Student: The target is a transposase IS200-like domain-containing protein: MLSGNKLTIKKPQGSYYLTLTIVGWVDIFTRECYQKIIIETLQYYIKNKTLHVYSYCIMSNHIHLIVNVDMEFSLSDIIRDFKKYTSRKIVETIRTEPESRREWLLKHFETAAIIHSKTKNHKVWQDGNHAIELYNERFTWTKVQYIHQNPVRAGLVTSAEFWKYSSASNYQEMISVFPEIYRLTPPLTIVK

The starting design is a 63-residue minibinder: KKNFDFKSFSKDAKISVLQILVDDLAPDLAEGGSELRRAIFSFGEKRTEEELDDIIKFLISLL

Predicted structure:
Amino acid sequence: MLSGNKLTIKKPQGSYYLTLTIVGWVDIFTRECYQKIIIETLQYYIKNKTLHVYSYCIMSNHIHLIVNVDMEFSLSDIIRDFKKYTSRKIVETIRTEPESRREWLLKHFETAAIIHSKTKNHKVWQDGNHAIELYNERFTWTKVQYIHQNPVRAGLVTSAEFWKYSSASNYQEMISVFPEIYRLTPPLTIVK
Amino acid sequence: KKNFDFKSFSKDAKISVLQILVDDLAPDLAEGGSELRRAIFSFGEKRTEEELDDIIKFLISLL
Repeated sequence: MLSGNKLTIKKPQGSYYLTLTIVGWVDIFTRECYQKIIIETLQYYIKNKTLHVYSYCIMSNHIHLIVNVDMEFSLSDIIRDFKKYTSRKIVETIRTEPESRREWLLKHFETAAIIHSKTKNHKVWQDGNHAIELYNERFTWTKVQYIHQNPVRAGLVTSAEFWKYSSASNYQEMISVFPEIYRLTPPLTIVK
Repeated sequence: KKNFDFKSFSKDAKISVLQILVDDLAPDLAEGGSELRRAIFSFGEKRTEEELDDIIKFLISLL
């Protein structure tokens, strides 16, 4: 006779693990004003574009996302638009908020645009999304835990839920800066 | 190949060019990138502008 955990509603098909990195590995996300740009933009896409965000982590120079898009939408289009919008907001924020690195940051991102022959004045994000398809519940759950542990591995916090700008607090049912995260449940594990 | 005039850049701007070109050549390096960025800066500070120009030209040829 088998026994198991109570099943919960699970997993979208076609989920992806993504890494988005700032050109030249510049530590732009060391200040809350830049981290908020990421959160607010994801909140907009959840509300208006049927993007599902299962997990996220904002590191100093890159972000990790686990996301899914409804079948009628294109994930690549959503991420392209996300990059376009957030790059504009980051440059605006560099210009308008207190920022000791202002001139250097603007020159760096301008140089990146020149090197890549871009028509816009600044390039903030690396090309590509480093997408990894997540095609089962166990693999997806492993990646959720992996990205929550990223700040611990980097020595920034002693426990994952202490990192304010990740979904670790959501999964611990704590107050979070991003309540719209769609929490996945642990996959059923049968050991016997 | 990219056609831009980097020889007239300041030394600091040339070091930024190095960082961006290395980023293009190693796009999968997210978690170690801050340490690499610092190493490239330290390396570039020790080079002459002529050496930086030669290195930049070489890196562009790899793209």

Where do they meet?

Tutor: The binder's first helix lies against a target helix carrying His108, Thr111, Ala112, Ile115 and His116. That first helix, the following loop and the second helix also gather around a target loop containing Gly24, Trp25 and Asp27. All structures and binding effects here are computed predictions, not measurements. Each round makes swaps in the best binder so far, the reference.

Student: Binder Arg37, in the second helix, rests against target Trp25 and Val26. Is Arg37Glu predicted to bind worse than the start?

Tutor: Yes, far worse, and the binder cannot be placed confidently. Reversing the charge beside target Asp27 probably creates repulsion.

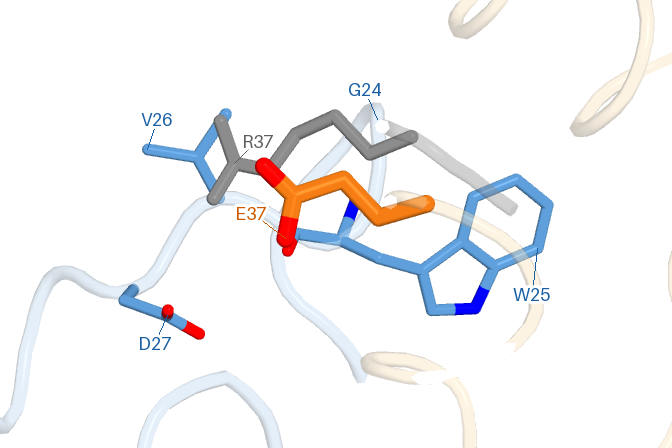
Arg37Glu, with the old side chain gray, the new one orange, and target Trp25, Val26 and Asp27 blue. Here and below, any dashes link polar atoms that lie close in one sampled model; the description keeps to bonds found in a majority of the models.

Student: Binder Lys2, in the opening loop, leans on target His116. Does Lys2Val reduce predicted binding?

Tutor: No, it holds, and the reference stays. Valine only grazes target Ser117, suggesting the lysine's contact is dispensable.

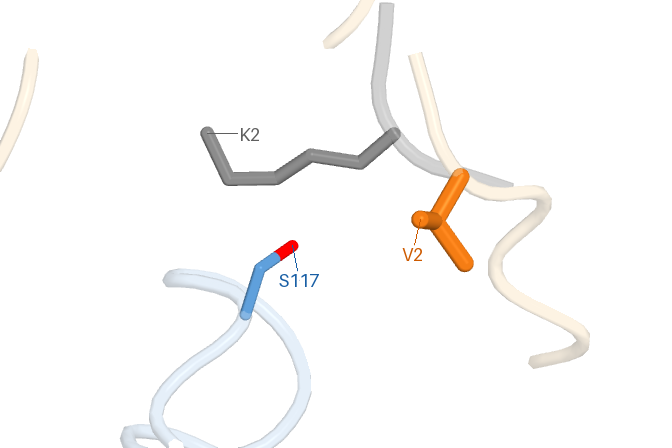
Lys2Val near target Ser117, with the old binder laid onto the new pose.

Student: Binder Asp24, in the first helix, hydrogen-bonds to target His116, and loop residue Glu31 to target Asn150. Is modelled binding enhanced by Asp24Leu with Glu31Ile?

Tutor: No, it is essentially unaltered, so neither is kept. Leu24 still lies against His116, Ile31 brushes target His130, and other contacts shift. Both hydrogen bonds seem expendable, unless new packing along the target helix compensates.

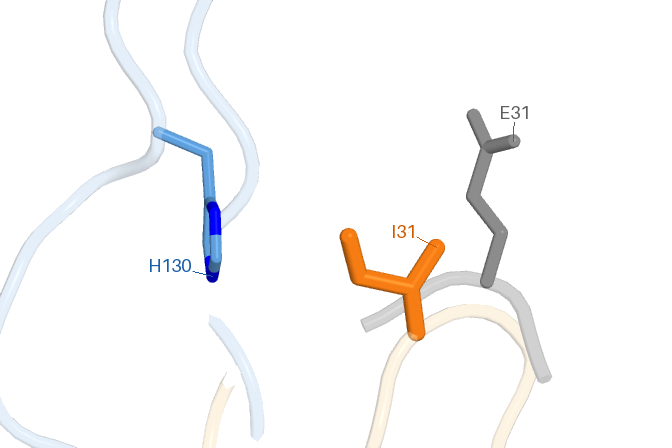
Glu31Ile near target His130, with the old binder laid onto the new pose.

Student: Binder Ser34, in the second helix, hydrogen-bonds to target Asp27 and Asn61. Is Ser34Asn expected to bind worse than the reference?

Tutor: Yes, much worse, with no reliable pose. Asparagine is polar too, but its longer amide probably cannot fit where the small hydroxyl bridges both partners.

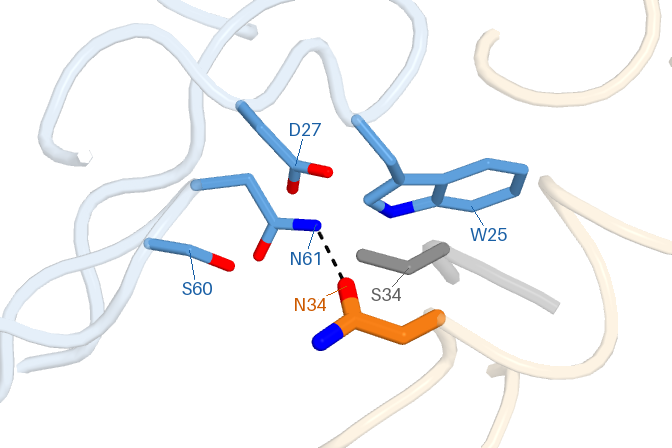
Ser34Asn among target Trp25, Asp27, Ser60 and Asn61.

Student: In the binder's first helix, Ile20 nestles among target His108, Thr111, Ala112 and Ile115, while Asp23 touches target Gly24 and Trp25 and hydrogen-bonds to Gln126. Does Ile20Val with Asp23Arg reduce computed binding?

Tutor: Yes, it does, and the pose becomes uncertain. Valine may underfill its place or arginine may crowd the target loop, but the round cannot separate them.

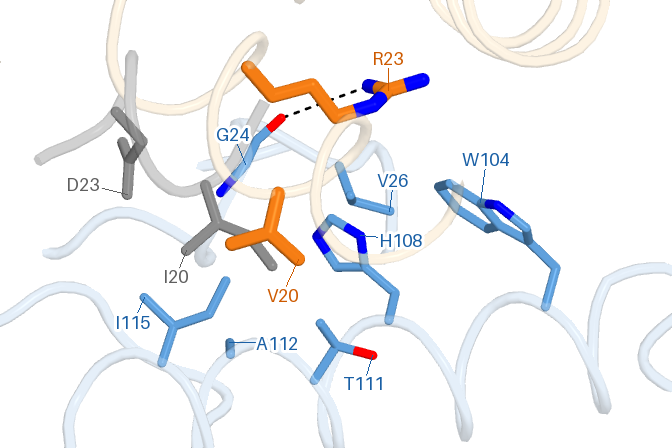
Ile20Val and Asp23Arg, with target Gly24, Val26, His108, Thr111 and Ile115.

Student: Binder Gln19, in the same helix, only skims target Gly24, Trp25, Trp104 and His108. Is predicted binding enhanced by Gln19Ile?

Tutor: Yes, greatly, and this becomes the reference. Ile19 settles against Gly24. Elsewhere, binder Ala26 meets target Trp25, Glu31 hydrogen-bonds to target His62, and Arg38 forms a salt bridge with target Asp27. A branched hydrophobic side chain plausibly covers the glycine better and helps seat the rest.

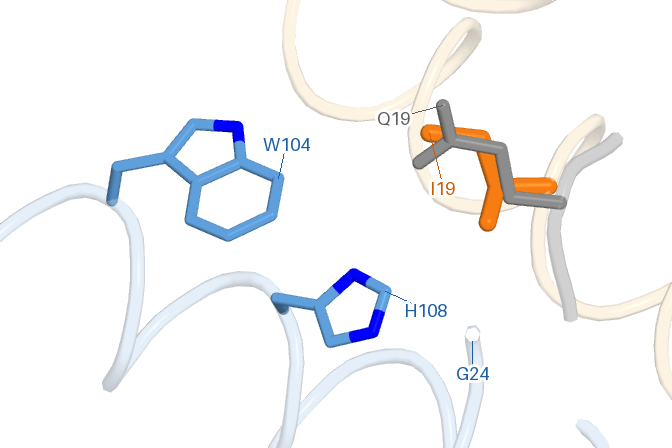
Gln19Ile beside target Gly24, Trp104 and His108.

Student: Binder Asp12, earlier in that helix, has no lasting target contact. Is Asp12Glu modelled as a worse binder?

Tutor: No, they are comparable, and the reference stands. The longer glutamate reaches target Trp104, apparently adding little by itself.

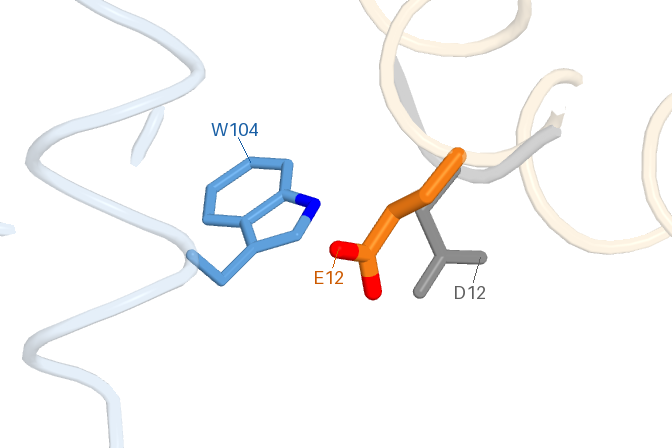
Asp12Glu beside target Trp104.

Student: Binder Leu25, also in the first helix, lacks a steady target partner too. Does Leu25Asn reduce expected binding?

Tutor: No, it holds, though the swap is not kept. Asparagine stays unengaged, which may explain the tolerance. Elsewhere, binder Asp23 gains a hydrogen bond to target Trp25, while Pro27 loses one to target His130.

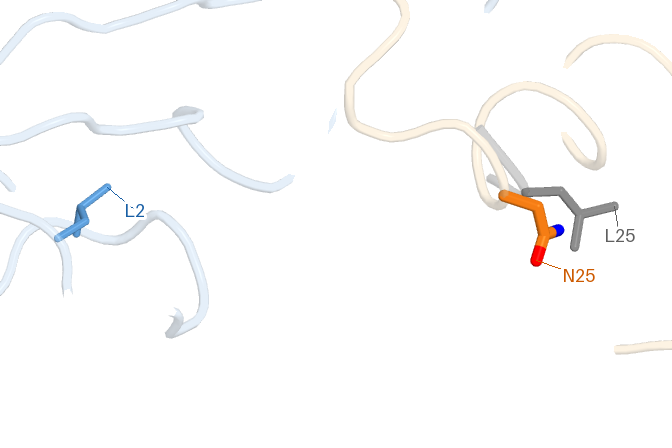
Leu25Asn with target Leu2.

Student: Binder Val17, in the first helix, sits against target Ile115. Is computed binding enhanced by Val17Ala together with Asp12Glu?

Tutor: Yes, and both enter the reference. Glu12 reaches target Trp104, and Ala17 only grazes target Thr111 and Ile115. Binder Phe9 and Ser16 gain packing on the target helix, although Ala26 leaves target Trp25 and Glu31 loses a bond to target His64. Since Asp12Glu alone is neutral, the gain seems to need alanine, alone or in combination, perhaps letting the helices settle closer.

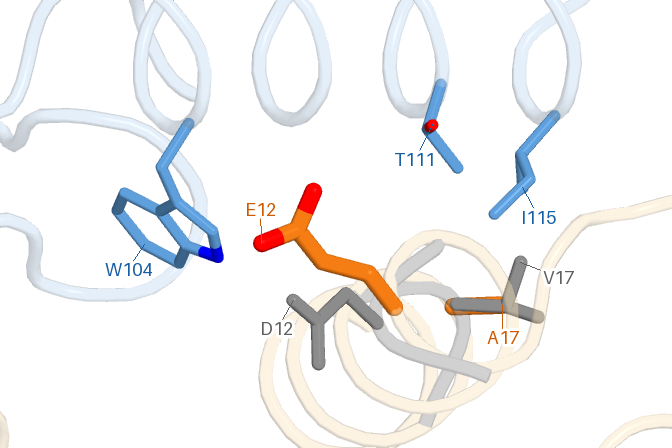
Val17Ala and Asp12Glu, with target Trp104, Thr111 and Ile115.

Student: Binder Ile20 now touches target Val23 as well as the target helix, while Leu63, at the binder's end, has no steady target contact. Is Ile20Phe with Leu63Met predicted to bind worse?

Tutor: Yes, far worse. Phe20 keeps those neighbours and adds target Gly24, Met63 stays unengaged, and binder Ser16 loses its packing against target His108. The ring may wedge the helices apart, though neither swap is tested alone.

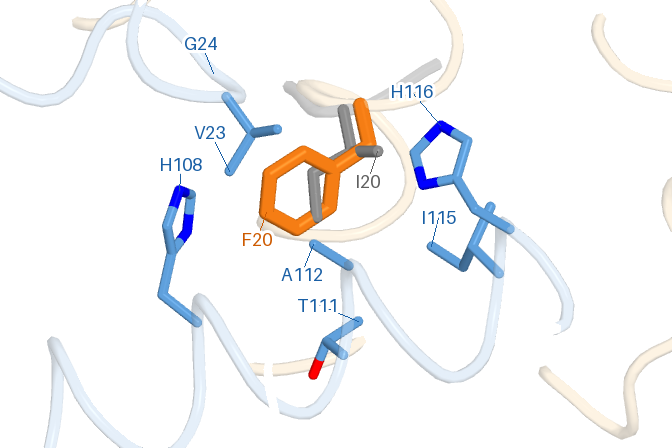
Ile20Phe among target Val23, Gly24, His108, Thr111, Ala112 and Ile115.

Student: Binder Ala17 lightly touches target Thr111 and Ile115. Does Ala17Thr reduce modelled binding?

Tutor: No, it holds, and alanine stays. Threonine regains packing against Ile115. It is nearly valine's size, so smallness alone is unlikely to explain this position.

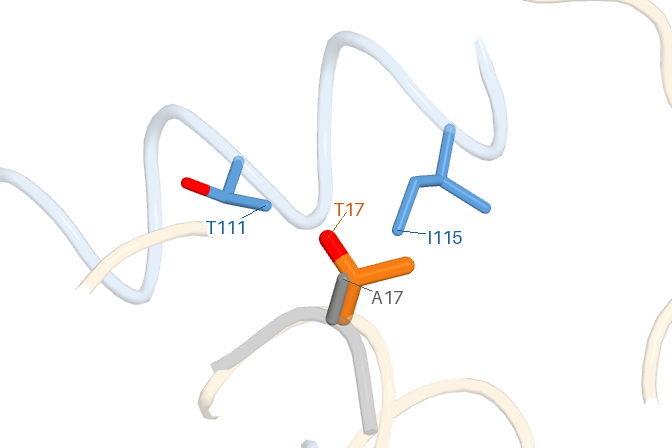
Ala17Thr beside target Thr111 and Ile115.

Student: Binder Ser16, in the first helix, hydrogen-bonds to target His108 and touches Thr111. Binder Gly33, in the second, skims target Trp25 and Asn61. Is predicted binding enhanced by Ser16Thr with Gly33Ser?

Tutor: No, it is sharply diminished. Thr16 keeps the packing but loses the hydrogen bond, and binder Glu12 leaves target Trp104. Ser33 meets Trp25 and hydrogen-bonds to Asn61. Either the lost bond or added bulk at either position could be responsible.

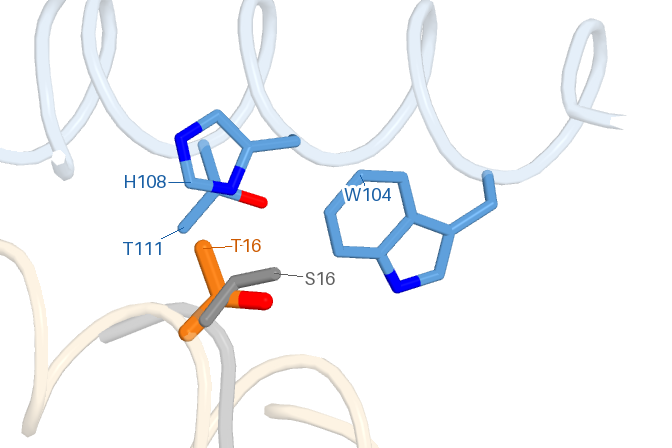
Ser16Thr beside target Trp104, His108 and Thr111.

Student: Binder Leu36, a turn beyond Gly33, rests on target Trp25. Is Gly33Leu with Leu36Tyr expected to bind worse?

Tutor: Yes, much worse. Both positions keep their contacts, but the binder's connecting loop loses hydrogen bonds from Pro27 and Asp28 to target His130, and from Glu31 to target Asn150. Extra bulk from either swap may displace that loop.

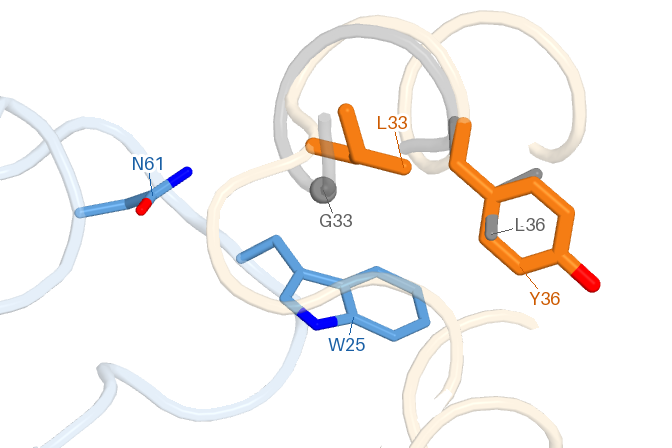
Gly33Leu and Leu36Tyr beside target Trp25 and Asn61.

Student: Binder Asp23 lies against target Trp25 and hydrogen-bonds to target Gln126 and the Gly24 backbone. Does Asp23Gln reduce computed binding?

Tutor: No, it increases it, and the swap joins the reference. Gln23 hydrogen-bonds to the backbones of target Ile22 and Gly24 and lies against Val23, Trp25 and Gln126. Binder Pro27 gains a backbone bond to target Gln126, and Glu31 bonds to target His64. The longer, neutral amide can donate as well as accept hydrogen bonds, which probably suits this stretch of backbone.

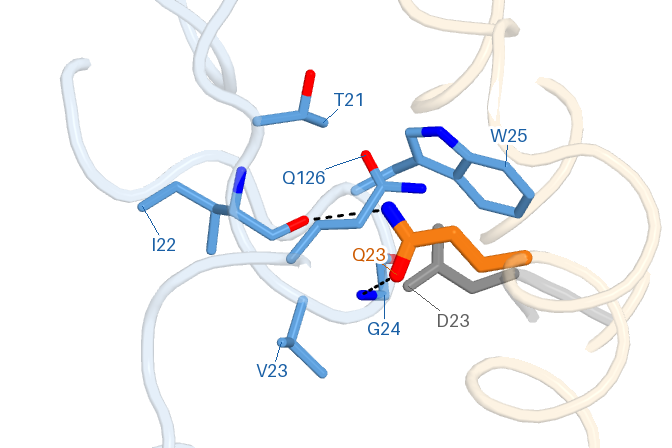
Asp23Gln with target Ile22, Val23, Gly24, Trp25 and Gln126.

Student: Binder Asp28, in the connecting loop, now just brushes target His130. Is modelled binding enhanced by Asp28Leu?

Tutor: No, it is essentially unaltered, so aspartate stays. Leucine rests against target Leu7 and His130, and the contacts do not explain why that brings no gain.

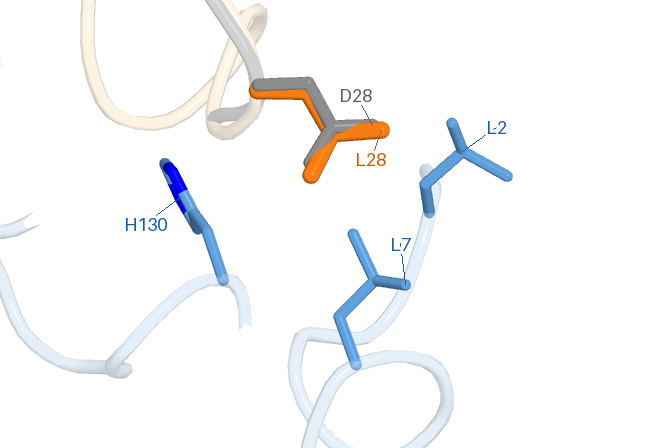
Asp28Leu near target Leu2, Leu7 and His130.

Student: Which design ranks best overall?

Tutor: The one carrying Asp12Glu, Val17Ala, Gln19Ile and Asp23Gln. It has a confidently modelled interface and is predicted to bind far better than the start: KKNFDFKSFSKEAKISALIILVQDLAPDLAEGGSELRRAIFSFGEKRTEEELDDIIKFLISLL

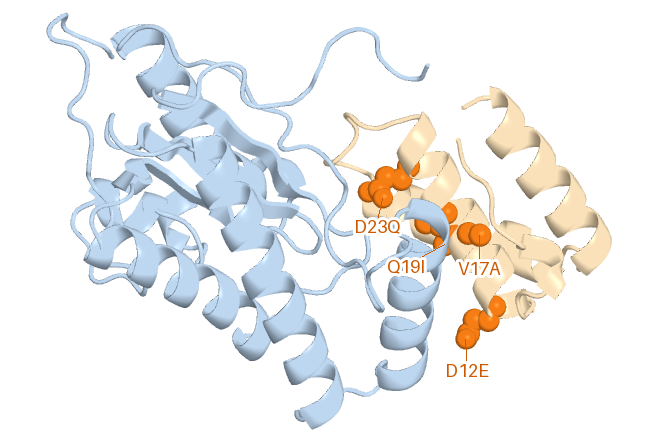
The whole complex, with the target pale blue, the binder pale orange, and side chains differing from the start as orange spheres.

Student: What does this target want from a binder?

Tutor: In the binder's first helix, the predictions favor branched hydrophobic side chains at 19 and 20, covering target Gly24 and the target helix, and a neutral amide at 23 to bond with the target loop's backbone. They also favor Ala17 or Thr17 alongside Glu12, with Ser16 bonding to target His108.

Binder Val22, Leu29, Leu36 and Arg37 surround target Trp25. Target Asp27 is best met by a small hydroxyl at 34 and positive charge at 37, with Arg38 adding another salt bridge. Binder positions 2, 24, 25, 28 and 31 tolerate the swaps tried.

The predictions disfavor glutamate at 37 and asparagine at 34. With less certainty, because those swaps come in pairs, they also argue against resizing Ile20, placing arginine at 23, or adding bulk at 16, 33 and 36.